# A nanobody against the helix and strand face of ribosome-binding factor A

The nanobody covered a patch of Methanomethylovorans ribosome-binding factor A where a helix, bearing both charged and hydrophobic side chains, lay beside a strand and its neighbouring loops.

Target sequence: MSTLSPLYDEKLQQIKAILLETFAGEDVRIIRIDLDKRGYSHNSTEIAIGILSRSQGDRKKLIDSMEKIGKINFPYTMDLIDLSRVSESLRAQLLEDGEVWKDWK

Starting nanobody: EVQLLESGGGEVQPGGSLRLSCAASGFTFSDFAMSWYRQAPGKQREWVSVIFGDGETYYAESVKGRFTISRDNAKNTLYLQMSSLRAEDTAVYYCAKHNDPDSPMHVYWGQGTLVTVKP

Folding the sequences together gives this model.
Amino acid sequence: MSTLSPLYDEKLQQIKAILLETFAGEDVRIIRIDLDKRGYSHNSTEIAIGILSRSQGDRKKLIDSMEKIGKINFPYTMDLIDLSRVSESLRAQLLEDGEVWKDWK
Amino acid sequence: EVQLLESGGGEVQPGGSLRLSCAASGFTFSDFAMSWYRQAPGKQREWVSVIFGDGETYYAESVKGRFTISRDNAKNTLYLQMSSLRAEDTAVYYCAKHNDPDSPMHVYWGQGTLVTVKP
């Protein structure tokens, strides 16, 4: 059971559904990043999701996701990270403790 | 120190136009995607538009065709040209620098400039 409220879980599931739909048929990984264990320097973030593509990330799909998620009315701050464009060191760090929402085909 | 200073806000009639500016300093401006966000009273901050370092632009559906984002890398300045303004465009507008060039949601914020569209 999450240590967070039922509202948090409800909104998290809405975010997951949007991402799974937007990236349906794409060869990407979608990962919920575990911020509690990483000392993430931007501590204002309460939800962090990473998208990992095999090549450069699809900017249009990323922006479409951001716009759809932005219409959800919730009191949490969120980061949506294109893991395909971060440093290899940061990518490895963020992936290791993450919850996989979608895996490679 | 990243600094983002917005200006150009004010009062305007419906159908009017405004141009917002954002003076940026403390980072290599041309390396980063830049965005505009806005926050109406009592609502969550919402994304408006982004321009990437290579000049590619994207817009929220609610402003597409009415707003134009641009940048002048020589002047370290981001712009938002707004036209056909409506009451629902009333908000504080924020200039935003992305924390990572390719993370479209995690941003540093300016202090904001108020745009009021009067009835």

Nothing here was measured: the structures were predicted, and every effect on binding was judged from a model's assessment of the interface. Each round mutated the reference, meaning the best design up to that point. Numbering is sequential along each chain and follows no antibody scheme.

## CDR2 on the helix, with CDR3 alongside

Round 1 made Asp54Asn/Tyr58Asn in CDR2. Asp54 had formed a salt bridge with target Arg59, and Tyr58 had lain against target Arg59, Lys60 and Ile63. By the model, the variant was less likely to bind. It could not be placed reliably, perhaps because the small, neutral amides supplied neither the charge nor the broad packing surface.

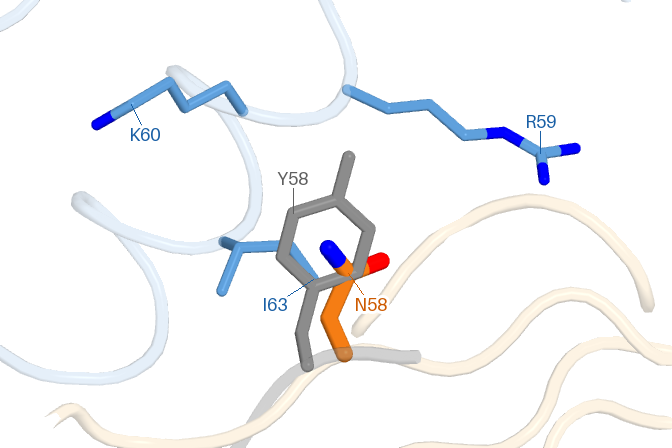
Tyr58Asn beside target Arg59, Lys60 and Ile63, with the old side chain gray, the new one orange and target residues blue. Throughout, dashed lines are the polar contacts of just the one model drawn; the text follows the consensus of the predictions, so the two can differ.

Round 2, Tyr58Val/Pro104Trp, changed the same tyrosine and a CDR3 proline that touched target Leu62 and Met66. Predicted binding became less likely, and no dependable pose emerged. Valine may have been too short, or tryptophan too bulky against the helix.

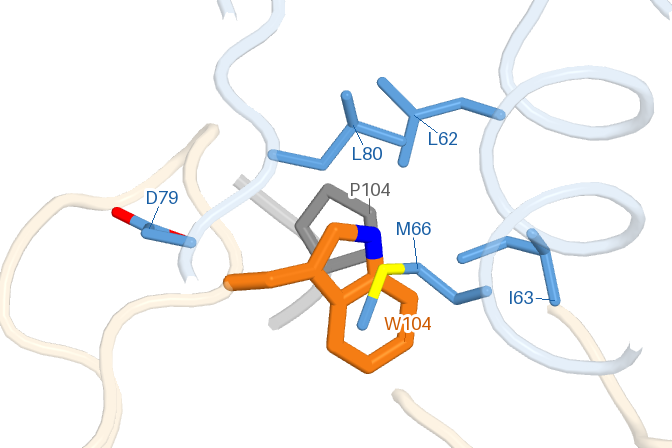
Pro104Trp with target Leu62, Met66 and Leu80.

In round 3, Tyr58Phe/Asp100Leu removed the hydroxyl from the helix-facing ring and replaced a CDR3 aspartate that had no consistent partner. The model found this design more likely to bind, and it became the reference. Phe58 kept the tyrosine's contacts, while Leu100 reached target Ile81. Binder Asn99 gained a hydrogen bond to target Asp79, and binder Asp102 bridged to target Arg59, though close to the like charge of target Asp82. The new contacts suggested a better-seated CDR3, but neither mutation was tested alone.

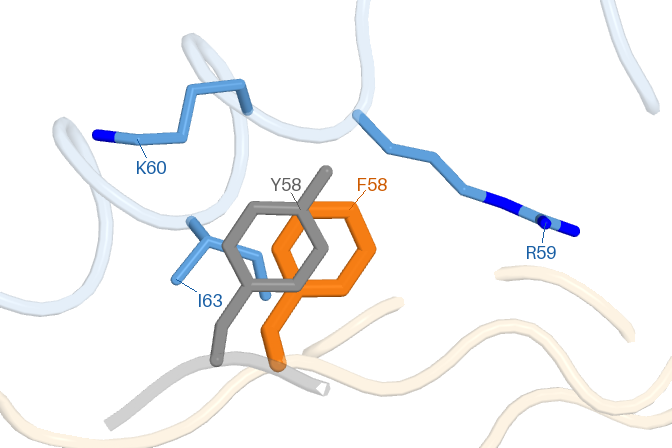
Tyr58Phe with target Arg59, Lys60 and Ile63.

Round 4 tried Phe52Gln/Asn99Met. Phe52 had rested on target Arg59, and Asn99 held the hydrogen bond to target Asp79. This pair was far less likely to bind, by the model, and its position was uncertain. Glutamine lacks a ring to lay against arginine and methionine cannot replace an amide's hydrogen bonding, so either loss could have mattered.

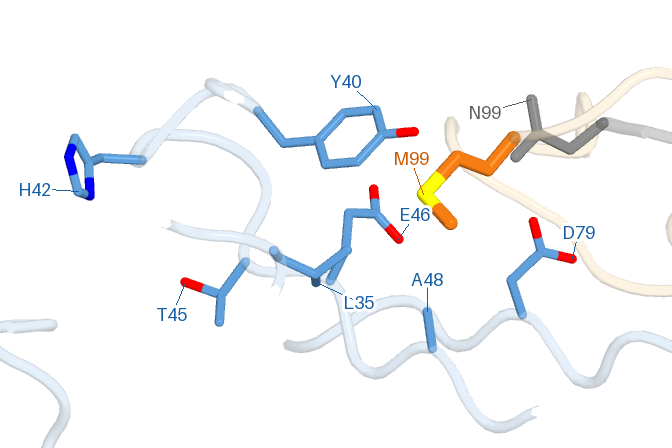
Asn99Met among target Tyr40, His42, Thr45 and Asp79.

Phe58Val/Tyr108Phe, in round 5, altered the ring covering target Arg59, Lys60 and Ile63 and a CDR3 tyrosine hydrogen-bonded to target Asn43. The computed likelihood of binding fell sharply, leaving no trustworthy pose. Valine at 58 had now appeared in two losing variants, hinting that the helix needed a larger side chain, although the missing hydroxyl at 108 may also have counted.

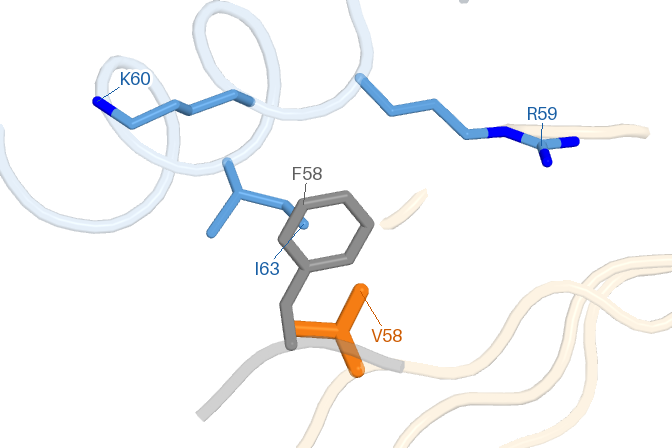
Phe58Val with target Arg59, Lys60 and Ile63.

Round 6 removed CDR3 side chains with Asp102Gly/Met105Gly. Asp102 had made salt bridges to target Arg59 and Arg85 while sitting near Asp82, and Met105 had contacted target Met66, Met78, Asp79 and Leu80. The model rated binding about as likely as before, so the reference stayed. Both glycines only grazed the target, and framework Trp47 lost contact with target Met66. The contacts did not explain why so much could be removed so cheaply.

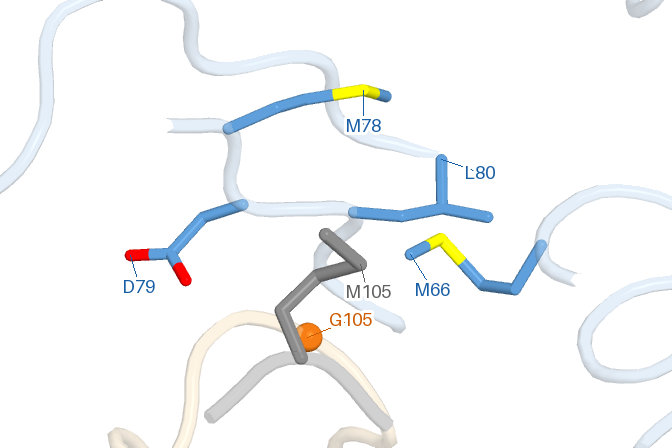
Met105Gly with target Met66, Met78, Asp79 and Leu80.

Round 7, Phe52Thr/Val107Asn, replaced the ring on target Arg59 and a CDR3 valine with no lasting target contact. Binding was predicted to be much less likely, and the model settled on no clear arrangement. Losing the ring was the simpler explanation, though Asn107 might have disturbed the loop's shape.

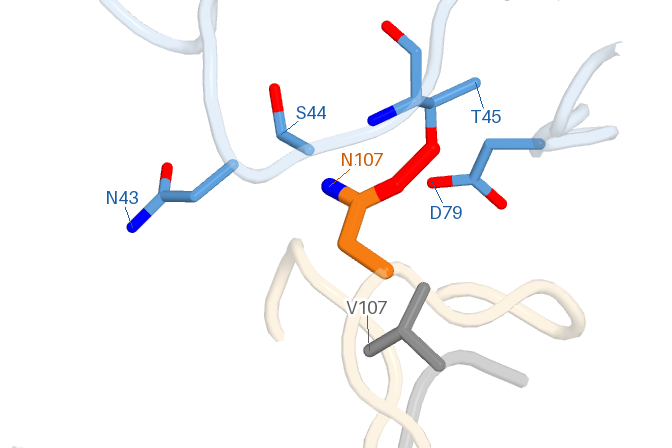
Val107Asn near target Asn43, Ser44, Thr45 and Asp79.

In round 8, Phe52Leu/Phe58Met exchanged the CDR2 rings, which together covered target Arg59, Lys60 and Ile63, for nonaromatic hydrophobic side chains. The variant came out far less likely to bind in the model, with no reliable pose. Hydrophobicity alone seemed insufficient, and at least one position probably needed a flat aromatic face.

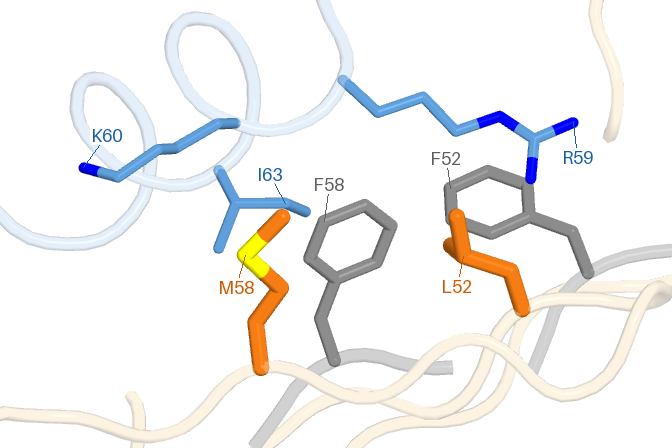
Phe52Leu and Phe58Met with target Arg59, Lys60 and Ile63.

Round 9 introduced Asp54Met/Tyr108Asp, at the salt bridge to target Arg59 and the hydrogen bond to target Asn43. The model judged binding far less likely and could not position the nanobody with confidence. Removing polar anchors from both loops at once was a plausible cause.

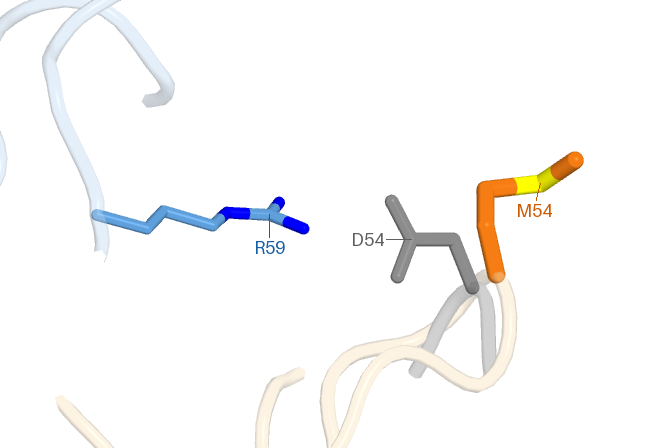
Asp54Met beside target Arg59.

## CDR3 between helix and strand

Round 10 made Phe58Tyr/Met105Asp, changing the ring on the helix and the methionine lying against target Met66, Met78, Asp79 and Leu80. By the model, this design was less likely to bind. Tyr58 kept the same partners, but Asp105 retained only target Asp79. Since glycine had been tolerated at 105 in round 6, any harm there probably came from putting a charge among hydrophobic and acidic neighbours. The restored hydroxyl could also have contributed.

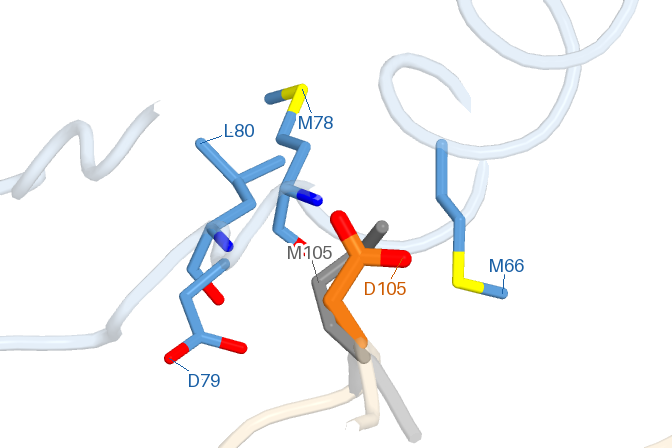
Met105Asp with target Met66, Met78, Asp79 and Leu80.

Asp102Phe/Pro104Val followed in round 11. Asp102 had sat among target Arg59, Asp82 and Arg85, and Pro104 against target Leu62 and Met66. The pair was predicted to be more likely to bind and was carried forward. Phe102 lay against target Arg85 and Val86 and made a backbone hydrogen bond with Asp82. Val104 extended its packing to target Ile63 and Leu80 and paired with the Leu80 backbone. Valine has the backbone NH that proline lacks, which may have helped CDR3 align with the strand. Binder Asn99 and Leu100 lost their holds on target Asp79 and Ile81, respectively.

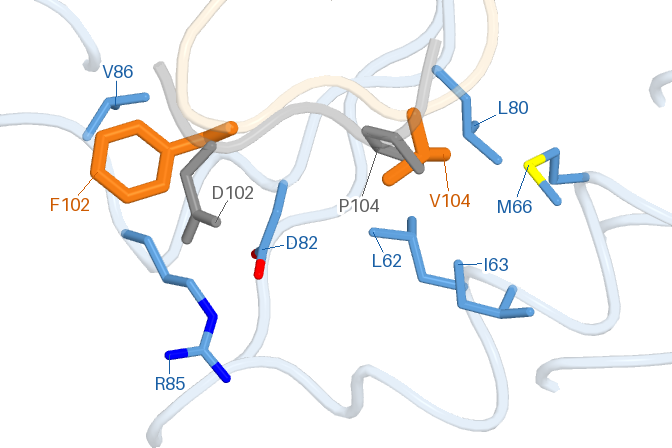
Asp102Phe and Pro104Val with target Leu62, Met66, Leu80, Asp82 and Arg85.

Round 12 tested Phe52Leu/Val104Gly. Phe52 now touched target Arg59 and Ile63, while Val104 spanned the helix and target Leu80. Modelled binding became far less likely, and no pose was convincing. Glycine would have emptied the space between helix and strand and loosened the loop, but the accompanying loss of the ring prevented a separate verdict.

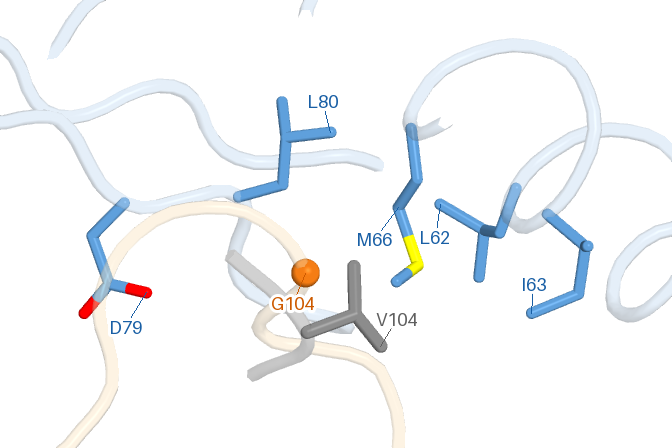
Val104Gly with target Leu62, Ile63, Met66 and Leu80.

In round 13, Val50Thr/Ser103Gly changed a CDR2 valine touching target Ile63 and a serine that hydrogen-bonded to target Asp79 and leaned on Ile81. The variant was about equally likely to bind, by the model, and was not kept. Both new residues made only glancing contact, while binder Asn99 found a hydrogen bond to target Thr45 and the Val104 backbone found one to target Asp79. These may have offset the losses.

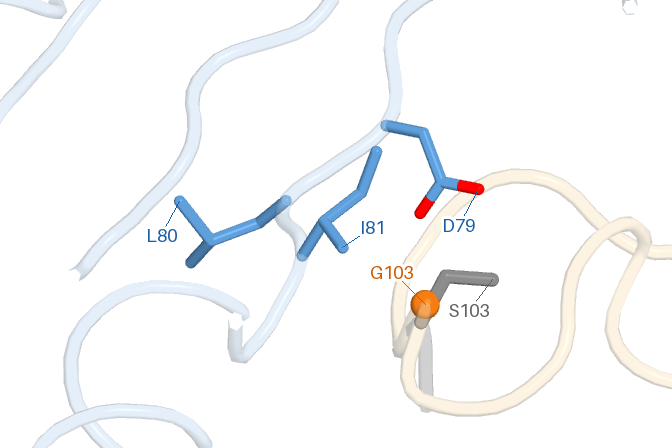
Ser103Gly with target Asp79, Leu80 and Ile81.

Round 14 brought Asp54Pro/His106Phe. Asp54 had paired with target Arg59, while His106 had hydrogen-bonded to target Thr45 and contacted Thr77 and Asp79. The model considered the result less likely to bind. Pro54 had no stable partner, and Phe106 kept only its packing and backbone hydrogen bond with target Asp79. Binder Val104 also slipped off target Leu62. The lost salt bridge and side-chain hydrogen bond were the likeliest costs.

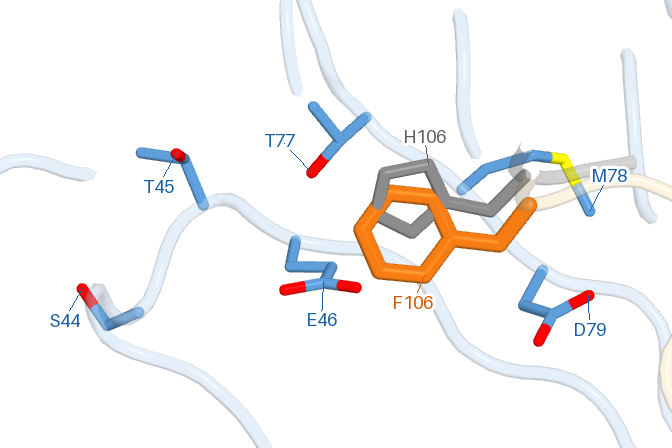
His106Phe with target Thr45, Thr77, Met78 and Asp79.

## The surface around target Asp79 and Ile81

Round 15 made Leu100Phe/Phe102Asp. Leu100 was by then only brushing target Tyr40, Asp79 and Ile81, and Phe102 lay on target Arg85 and Val86. This design was more likely to bind, by the model, and became the reference. Phe100 nestled among target Leu35, Tyr40, Asp79, Ile81 and Leu90. Asp102 recovered the salt bridge to target Arg59 and kept the backbone bond with Asp82 despite their like charges, while binder Asn99 regained target Asp79. The larger ring probably filled a hollow that leucine had not, though the salt bridge may have shared the credit.

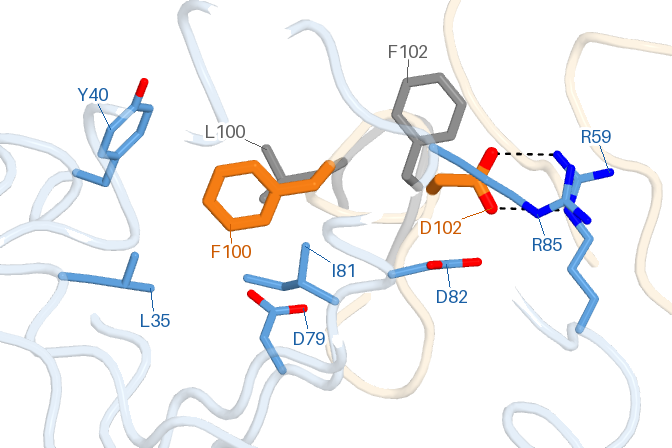
Leu100Phe and Phe102Asp with target Leu35, Tyr40, Arg59, Ile81 and Asp82.

Round 16, Phe100Asp/Met105Gly, replaced that ring and the methionine, which now touched target Met66, Ile69 and Met78. The predicted chance of binding dropped. Asp100 contacted target Tyr40 and hydrogen-bonded to His42 but sat close to the negative Asp79, and Gly105 scarcely reached the target. Given round 6, trading hydrophobic packing for charge repulsion at 100 seemed the more probable cause.

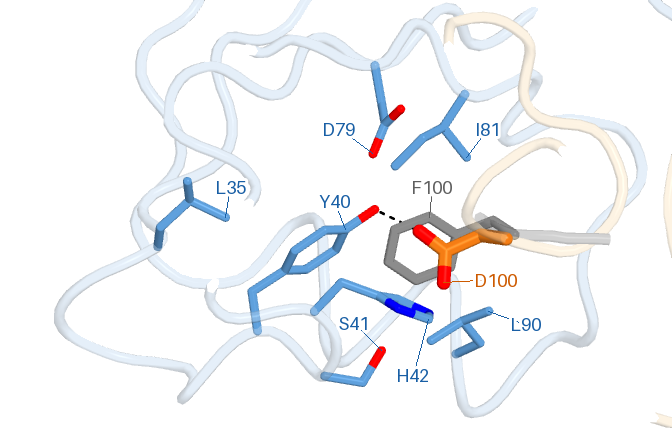
Phe100Asp with target Leu35, Tyr40, His42, Asp79 and Ile81.

Round 17 combined Phe58Tyr/Ser103Asn, at the ring on target Arg59, Lys60 and Ile63 and the serine against target Ile81. The model made this variant far less likely to bind. Yet Tyr58 kept its partners, and Asn103 touched target Asp79 and Ile81 and hydrogen-bonded to the former. These contacts did not account for so large a fall.

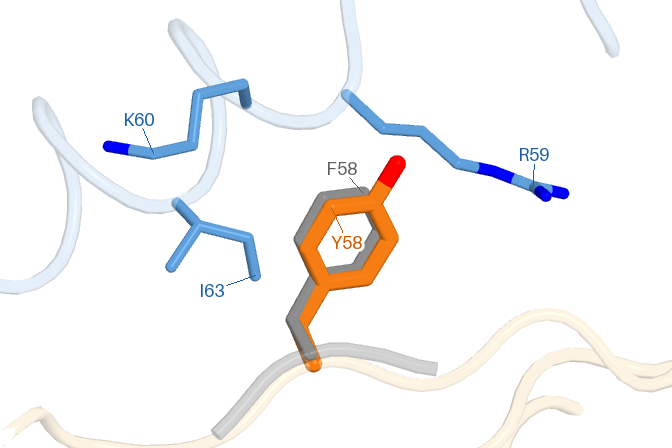
Phe58Tyr with target Arg59, Lys60 and Ile63.

## The whole interface

The best design was that of round 15, differing from the start by Tyr58Phe/Asp100Phe/Pro104Val. Its interface was confidently predicted, and by the model it was far more likely to bind than the starting nanobody.

Its sequence: EVQLLESGGGEVQPGGSLRLSCAASGFTFSDFAMSWYRQAPGKQREWVSVIFGDGETFYAESVKGRFTISRDNAKNTLYLQMSSLRAEDTAVYYCAKHNFPDSVMHVYWGQGTLVTVKP

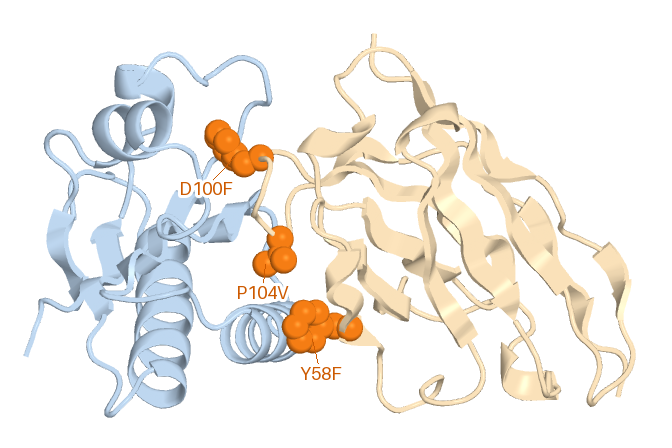
The final complex, with the target pale blue, the binder pale orange and side chains that differ from the start as orange spheres.

On the helix, the predictions favored surrounding target Arg59 with the binder's aromatic Phe52 and Phe58 and acidic Asp54, Glu56 and Asp102. Framework Trp47 covered target Ile63, Met66 and Glu67, although, like Glu56, it was never varied.

Along the strand, they favored a large hydrophobic ring at binder position 100, facing target Leu35, Tyr40 and Ile81, and a compact hydrophobic residue at 104 able to pair with the target Leu80 backbone. Binder Asn99, His106 and Tyr108 supplied hydrogen bonds to target Asp79, Thr45 and Asn43, respectively. Binder positions 50 and 102 looked more forgiving, 103 fared best when small, and 105 tolerated glycine in one pairing.

The predictions disfavored variants that lost a ring at 52 or 58, lost the acid at 54, or introduced aspartate at 100 or 105. Because the mutations came in pairs, each single-position preference remained an inference.